Editing a minibinder against copper resistance protein C

The target was copper resistance protein C from Idiomarinaceae.

Target sequence: MKNLLKVALGAAMLLSISAHAHDELISSTPGDGTLLTASPSQIKLTFSGEVRLISVELLSDSGDTQALDFTMSRTAQAVKEIPVADDLSAGTYTVEWRAMSSDSHRMSGAFSFEVK

Starting binder sequence: VFELQQELLRLLAKNGVSKRMIIRIQEIFNRFYKKMFDLQEIIDDEEASEEEKRIAREEYEALRSMFERILKILIRYARERNQ

In silico complex, binder last:
């Protein structure tokens, strides 16, 4: 019983790692883990294929939502540019996104950047 | 609800509503779409219990109905303000 559970848990972790290696977001601006010296005017998301971006949020390190000029669209695109409505103060920010692939699979992810 | 959202955004642009106000309204819509997306994930999760799926379906429909009602109210208001 315990040994079978340990094998099952190990296999599940391995499968999760392999699935994560197929992340559909291939780049962003600001890039993940980057430090900016000025507030970005937009968030740009580039996917490996055309997706429908369902939601996107920009969060400060306190958890407050920052204003983005974004509206959900049924048009599939590989590149989406999302204006940032207000200048961001110095701090760490997280972008959370949700999308539908063209074959109707749900995808989501997050990345972070810092503003000095 | 997508068609109502499109009509509302068209009316707001036509009426010259400030960009800041449009963005605030969009933020409300983004929160509805986020929650509906997350609930749909539960509904489609083969490993979720039937009770969890049932609750998620009920919450989804309540949320969709509320979103639709809000959109209709805002559309009516935008049309009347343009009179």
């Amino acid at each position: 019983m315990k040994n079978l559970l340990k094998v099952a848990l190990g296999a599940a972790m391995l499968l999760s790692i392999s699935a994560h290696a197929h992340d559909e977001l291939i780049s962003s601006t600001p890039g993940d883990g980057t430090l900016l010296t000025a507030s970005p005017s937009q968030i740009k998301l580039t996917f490996s294929g055309e997706v429908r971006l369902i939601s996107v949020e920009l969060l400060s390190d306190s958890g407050d939502t920052q204003a983005l000029d974004f509206t959900m669209s049924r048009t599939a695109q590989a590149v989406k540019e999302i204006p940032v409505a207000d200048d961001l103060s110095a701090g760490t920010y997280t972008v959370e996104w949700r999308a539908m692939s063209s074959d109707s699979h749900r995808m989501s992810g997050a990345f972070s950047f810092e503003v000095k | 609800v997508f068609e109502l959202q499109q009509e509302l955004l068209r009316l707001l642009a036509k009426n010259g509503v400030s960009k800041r106000m449009i963005i605030r309204i969009q933020e409300i819509f983004n929160r509805f779409y986020k929650k509906m997306f997350d609930l749909q994930e539960i509904i489609d999760d083969e490993e979720a219990s039937e009770e969890e799926k049932r609750i998620a379906r009920e919450e989804y429909e309540a949320l969709r109905s509320m979103f639709e009602r809000i959109l209709k109210i805002l559309i009516r208001y935008a049309r009347e303000r343009n009179q």

All structures and binding effects described here came from computation, not from measurement.

1. The first variant changed binder Lys19 to Tyr and Asp38 to Trp, both on helix 2. The old residues formed salt bridges with target Asp69 and Arg98, respectively. With these edits, the complex was predicted to be far less stable, and the starting design remained the parent sequence. No reliable binding arrangement emerged. Replacing two complementary charges with bulky rings probably hurt, though neither edit could be blamed alone.

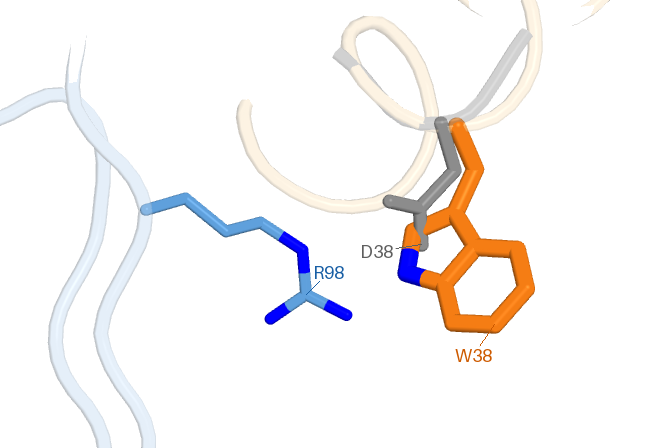
Asp38 to Trp near target Arg98, overlaid on the parent's pose, with the old side chain gray, the new one orange and target residues blue. Dashes in these pictures mark polar contacts in a single prediction; only those that persist from model to model count as bonds in the text.

2. Next came Tyr33 to Thr and Asp44 to Glu, also on the binder's helix 2. Tyr33 rested against target Met72, while Asp44 touched target Arg106 and formed a salt bridge with it. I'd call this pair a heavy loser for predicted binding, and it was dropped. The variant could not be placed with confidence. Threonine may have been too short to reach Met72, or the longer glutamate may have misaligned the salt bridge.

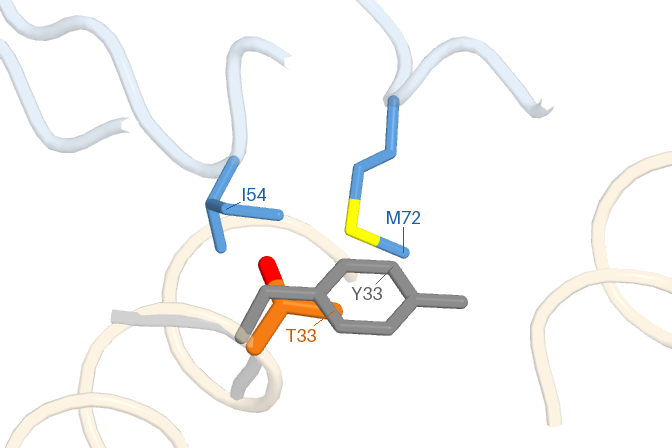
Tyr33 to Thr, with target Ile54 and Met72.

3. This variant changed binder Phe37 to Lys. The ring projected from helix 2 against target Ile54, Arg98, Ala99 and Arg106, all on strands. Under this edit, computed affinity moved sharply downward, so Phe37 stayed. There was no dependable model of the complex. Lysine likely removed a broad nonpolar surface while bringing positive charge close to two arginines.

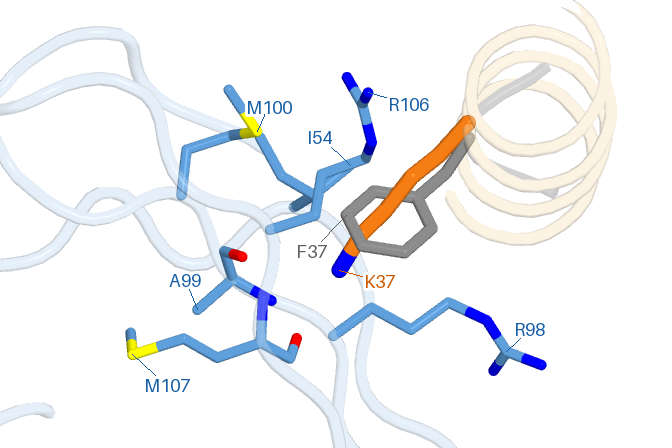
Phe37 to Lys, overlaid on the parent's pose among target Ile54, Arg98, Ala99 and Arg106.

4. The edit Asn30 to Val replaced a helix 2 residue that touched target Phe70 and hydrogen-bonded to its backbone. Once the binder acquired valine, the modelled complex was much less stable, and the parent sequence stood. The binder's placement became uncertain. A wholly nonpolar side chain may have been a poor neighbor for the target's exposed backbone groups.

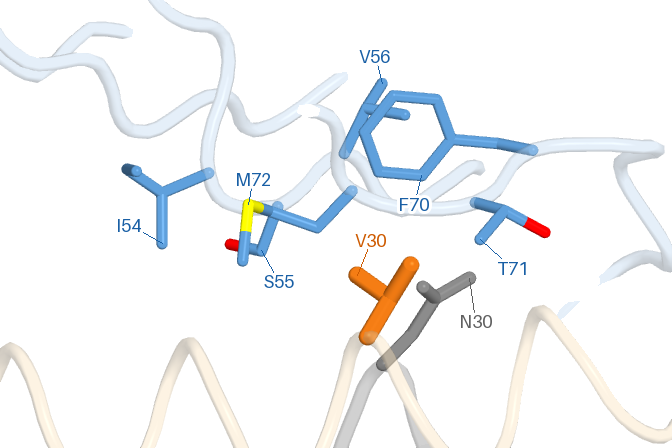
Asn30 to Val, overlaid on the parent's pose near target Ser55, Phe70 and Thr71.

5. On helix 1, the binder took Glu3 to Asp, at a position with no consistent target contact. I'd call this edit neutral for predicted binding, and Glu3 was retained. The aspartate only grazed target Arg74. Shortening a peripheral side chain while keeping its charge presumably changed little.

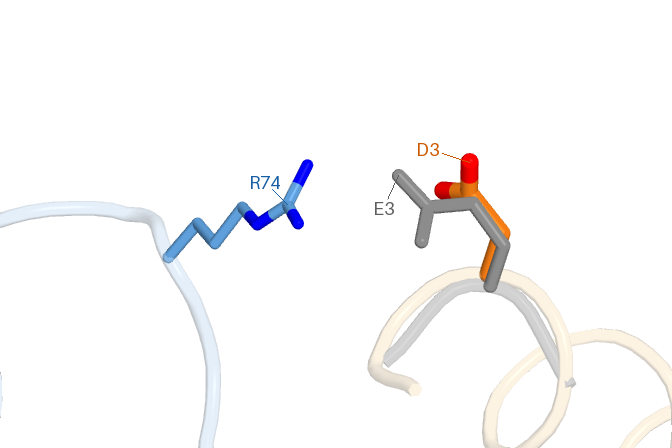
Glu3 to Asp, with target Arg74.

6. The next edit was Ile23 to Gln, where the binder's helix 2 leaned on Asp69 in a target loop. Predicted affinity moved steeply downward, and the edit was discarded. No trustworthy pose was found. Although aspartate is charged, the surface around it may have favored a nonpolar partner, since burying an amide is costly unless it finds hydrogen bonds.

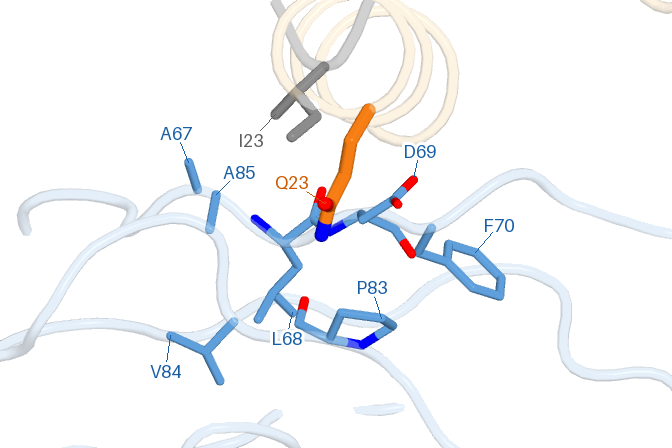
Ile23 to Gln, overlaid on the parent's pose near target Ala67, Leu68, Asp69 and Ala85.

7. This variant changed binder Asn30 to Thr, replacing the residue that lay against target Phe70 and bonded to its backbone. With threonine, the complex was predicted to be more stable, and the variant became the parent sequence. Thr30 touched target Ser55 instead, so the backbone bond was apparently dispensable. Threonine and valine have nearly the same shape, and their opposite outcomes suggested that the hydroxyl suited this partly polar spot.

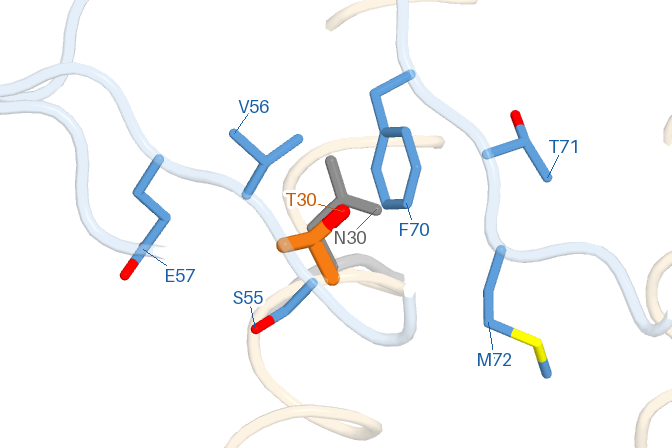
Asn30 to Thr, with target Ser55, Glu57 and Phe70.

8. One helical turn along came binder Lys34 to Thr. The lysine touched target Glu57 and Arg98, forming a salt bridge with the first while sitting near the positive charge of the second. I'd call this edit a winner for predicted binding, and it joined the parent sequence. Thr34 hydrogen-bonded to target Ser55 and still touched Arg98, while binder Thr30 lost its Ser55 contact. The new bond and relief from repulsion probably outweighed the lost salt bridge.

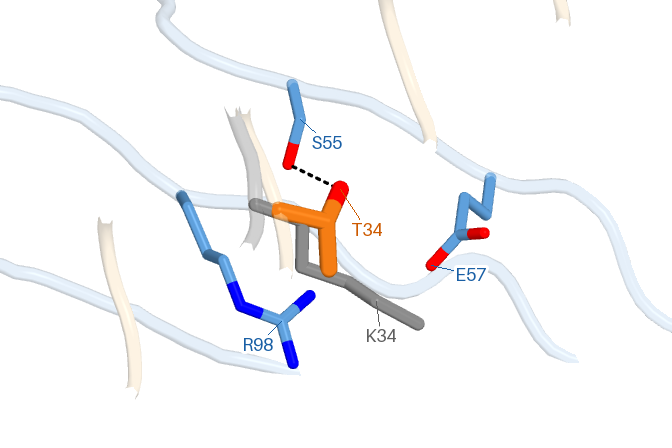
Lys34 to Thr, with target Ser55, Glu57 and Arg98.

9. The edit Gln26 to Lys altered a helix 2 residue that lay against target Phe70 and Thr71. The binder's computed affinity hardly moved, so Gln26 stayed. Lysine kept both contacts and added a salt bridge to target Asp69, and binder Thr30 regained target Ser55. The bridge may have added little because binder Lys19 already paired with that aspartate.

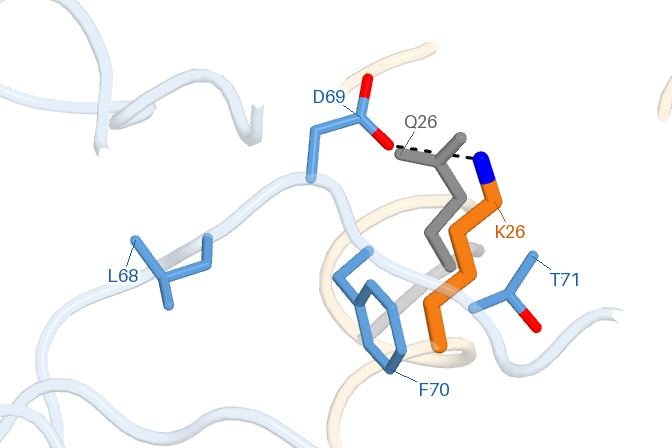
Gln26 to Lys, with target Asp69, Phe70 and Thr71.

10. Changing binder Tyr33 to Phe removed the hydroxyl from the ring that rested on target Met72. With this edit, the complex was expected to be less stable, and tyrosine was kept. Phe33 still touched Met72, and binder Thr30 again reached target Ser55, so the contacts did not explain the decline.

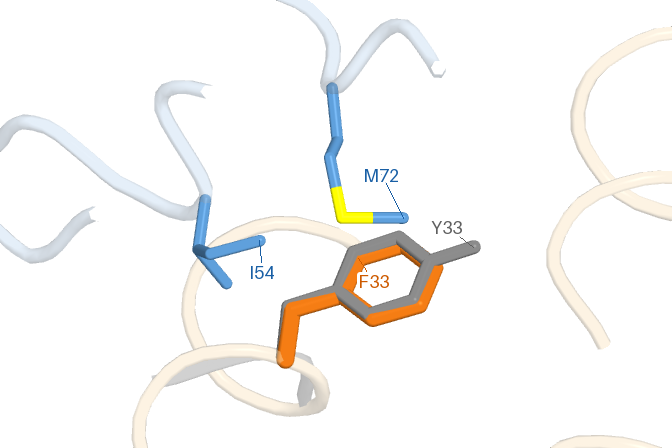
Tyr33 to Phe, with target Ile54 and Met72.

11. This variant combined Gln26 to Lys with Phe37 to Met. Binder Gln26 touched target Phe70 and Thr71, and binder Phe37 touched target Ile54, Arg98 and Arg106. I'd call the combination a loser for predicted binding by a wide margin, and neither edit was kept. Lys26 again added a bridge to target Asp69, while Met37 retained the ring's partners and reached target Met100. Binder Thr30 and Glu41 gained contacts with target Ser55 and Arg106, respectively. However, binder Lys19 lost its bridge to Asp69, Thr34 its bond to Ser55, and Asp44 its packing against Arg106. Since Lys26 alone had been neutral, methionine was the likelier culprit, perhaps because a flexible chain supported the interface less well than a flat ring.

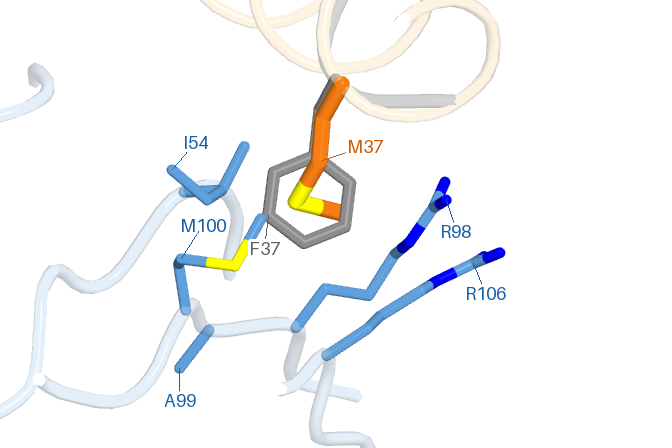
Phe37 to Met, with the parent overlaid on the variant's pose near target Ile54, Arg98, Met100 and Arg106.

12. The edit Phe37 to Leu put a branched aliphatic group where the binder's ring met target Ile54, Arg98 and Arg106. Under this edit, modelled affinity moved far downward, leaving the parent sequence unchanged. The variant had no well-defined position on the target. Hydrophobicity alone seemed insufficient, possibly because leucine lacks the broad face that an aromatic ring offers to arginines.

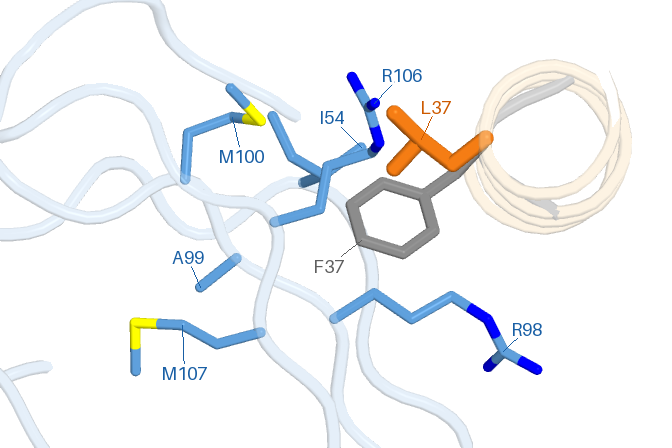
Phe37 to Leu, overlaid on the parent's pose among target Ile54, Arg98, Ala99 and Arg106.

13. The next variant carried Phe2 to Tyr on helix 1 and Ile23 to Leu on helix 2. Binder Phe2 lay along target loop residues Met72, Ser73 and Arg74, and binder Ile23 touched target Asp69. With both edits, the computed complex was more stable, and this variant became the parent sequence. Tyr2 kept the loop contacts and added a hydrogen bond to the Arg74 backbone, while Leu23 reached target Ala85 as well as Asp69. Binder Phe29 now packed against target Thr71, and binder Gln26 no longer did. The extra bond, the wider nonpolar contact or both could have accounted for the gain.

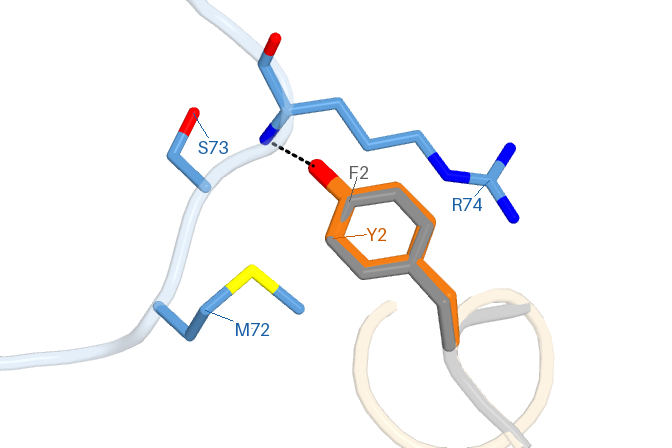
Phe2 to Tyr, with target Met72, Ser73 and Arg74.

14. The binder then took Gln26 to Tyr. In the parent sequence, this glutamine hydrogen-bonded to target Asp69 and Thr71 and touched target Phe70. I'd call the edit a major loser for predicted binding, and it was set aside. No convincing bound structure emerged. The large, rigid ring may have crowded the loop while failing to reproduce the amide's bonds.

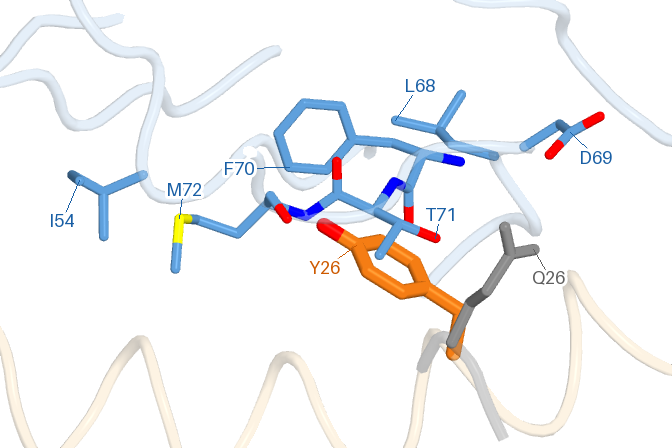
Gln26 to Tyr, overlaid on the parent's pose near target Asp69, Phe70 and Thr71.

15. The edit Glu7 to Arg reversed a charge on the binder's helix 1, at a position without a lasting target contact. Predicted affinity did not move appreciably, and Glu7 remained. Arginine found no steady partner either, probably because it sat too far from the target.

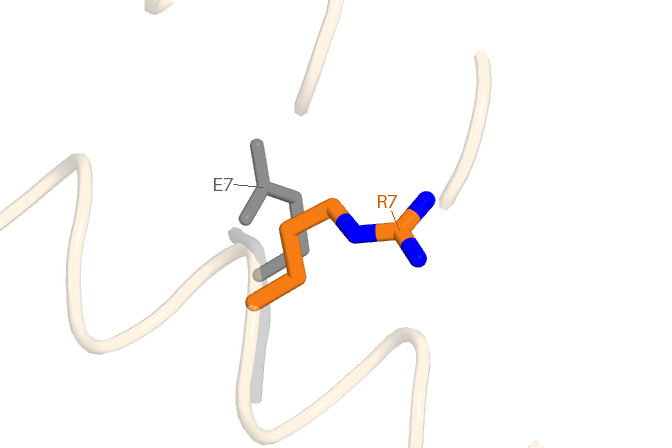
Glu7 to Arg, with no target residue near enough to be drawn.

16. This variant changed binder Phe37 to Gln, replacing the ring that met target Ile54, Arg98, Ala99 and Arg106. With glutamine, the complex was predicted to be far less stable, so the parent sequence was retained. The variant could not be positioned reliably. As with lysine, methionine and leucine, the missing aromatic surface was the likely cause.

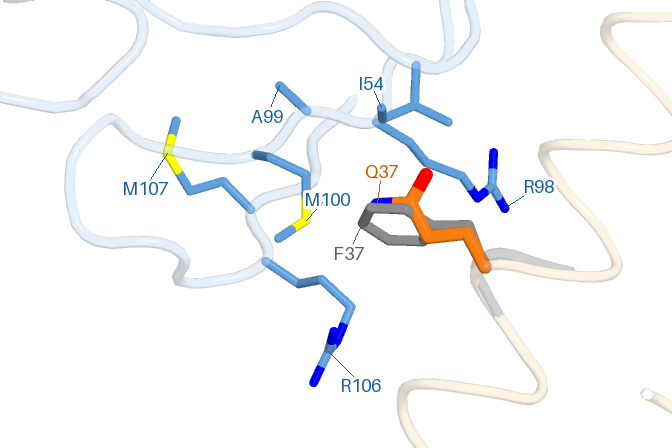
Phe37 to Gln, overlaid on the parent's pose among target Ile54, Arg98, Ala99 and Arg106.

The best design overall was variant 13, which carried Phe2 to Tyr, Ile23 to Leu, Asn30 to Thr and Lys34 to Thr. It was predicted to bind far better than the starting design, and its interface was modelled with confidence.

Final binder sequence: VYELQQELLRLLAKNGVSKRMILRIQEIFTRFYTKMFDLQEIIDDEEASEEEKRIAREEYEALRSMFERILKILIRYARERNQ

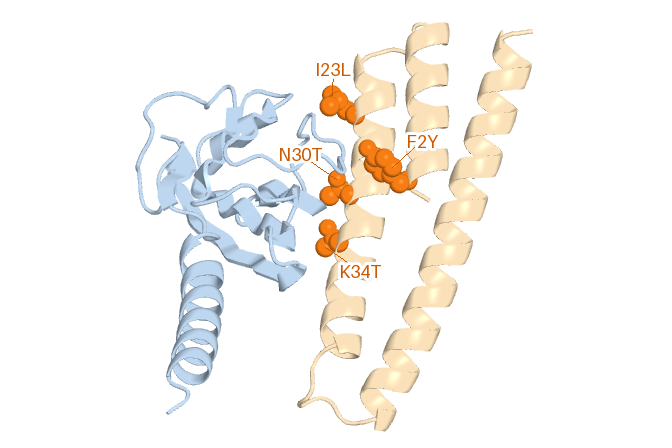
The final complex, with the target pale blue, the binder pale orange and the side chains that differ from the start as orange spheres.

Against the target's strands, the predictions favored an aromatic ring at binder position 37, where phenylalanine met target Ile54, Arg98, Ala99 and Arg106. They also favored small, hydroxyl-bearing side chains at binder positions 30 and 34. In the final model, Thr30 touched target Glu57 and Thr34 hydrogen-bonded to target Ser55. Along the target's loops, the preferred binder residues were tyrosine at 33 against target Met72 and a slender polar side chain at 26 beside target Asp69, Phe70 and Thr71. Tyrosine at 2 and a nonpolar leucine at 23 were favored as a pair.

Complementary charges surrounded these contacts, with binder Glu3, Lys19, Arg20, Asp38 and Asp44 pairing with target Arg74, Asp69, Asp86, Arg98 and Arg106, respectively, although no variant removed one of these charges alone. The predictions argued against giving up the ring at binder position 37 or the hydroxyl at 33, and against glutamine at 23, tyrosine at 26, valine at 30 or a lysine close to target Arg98.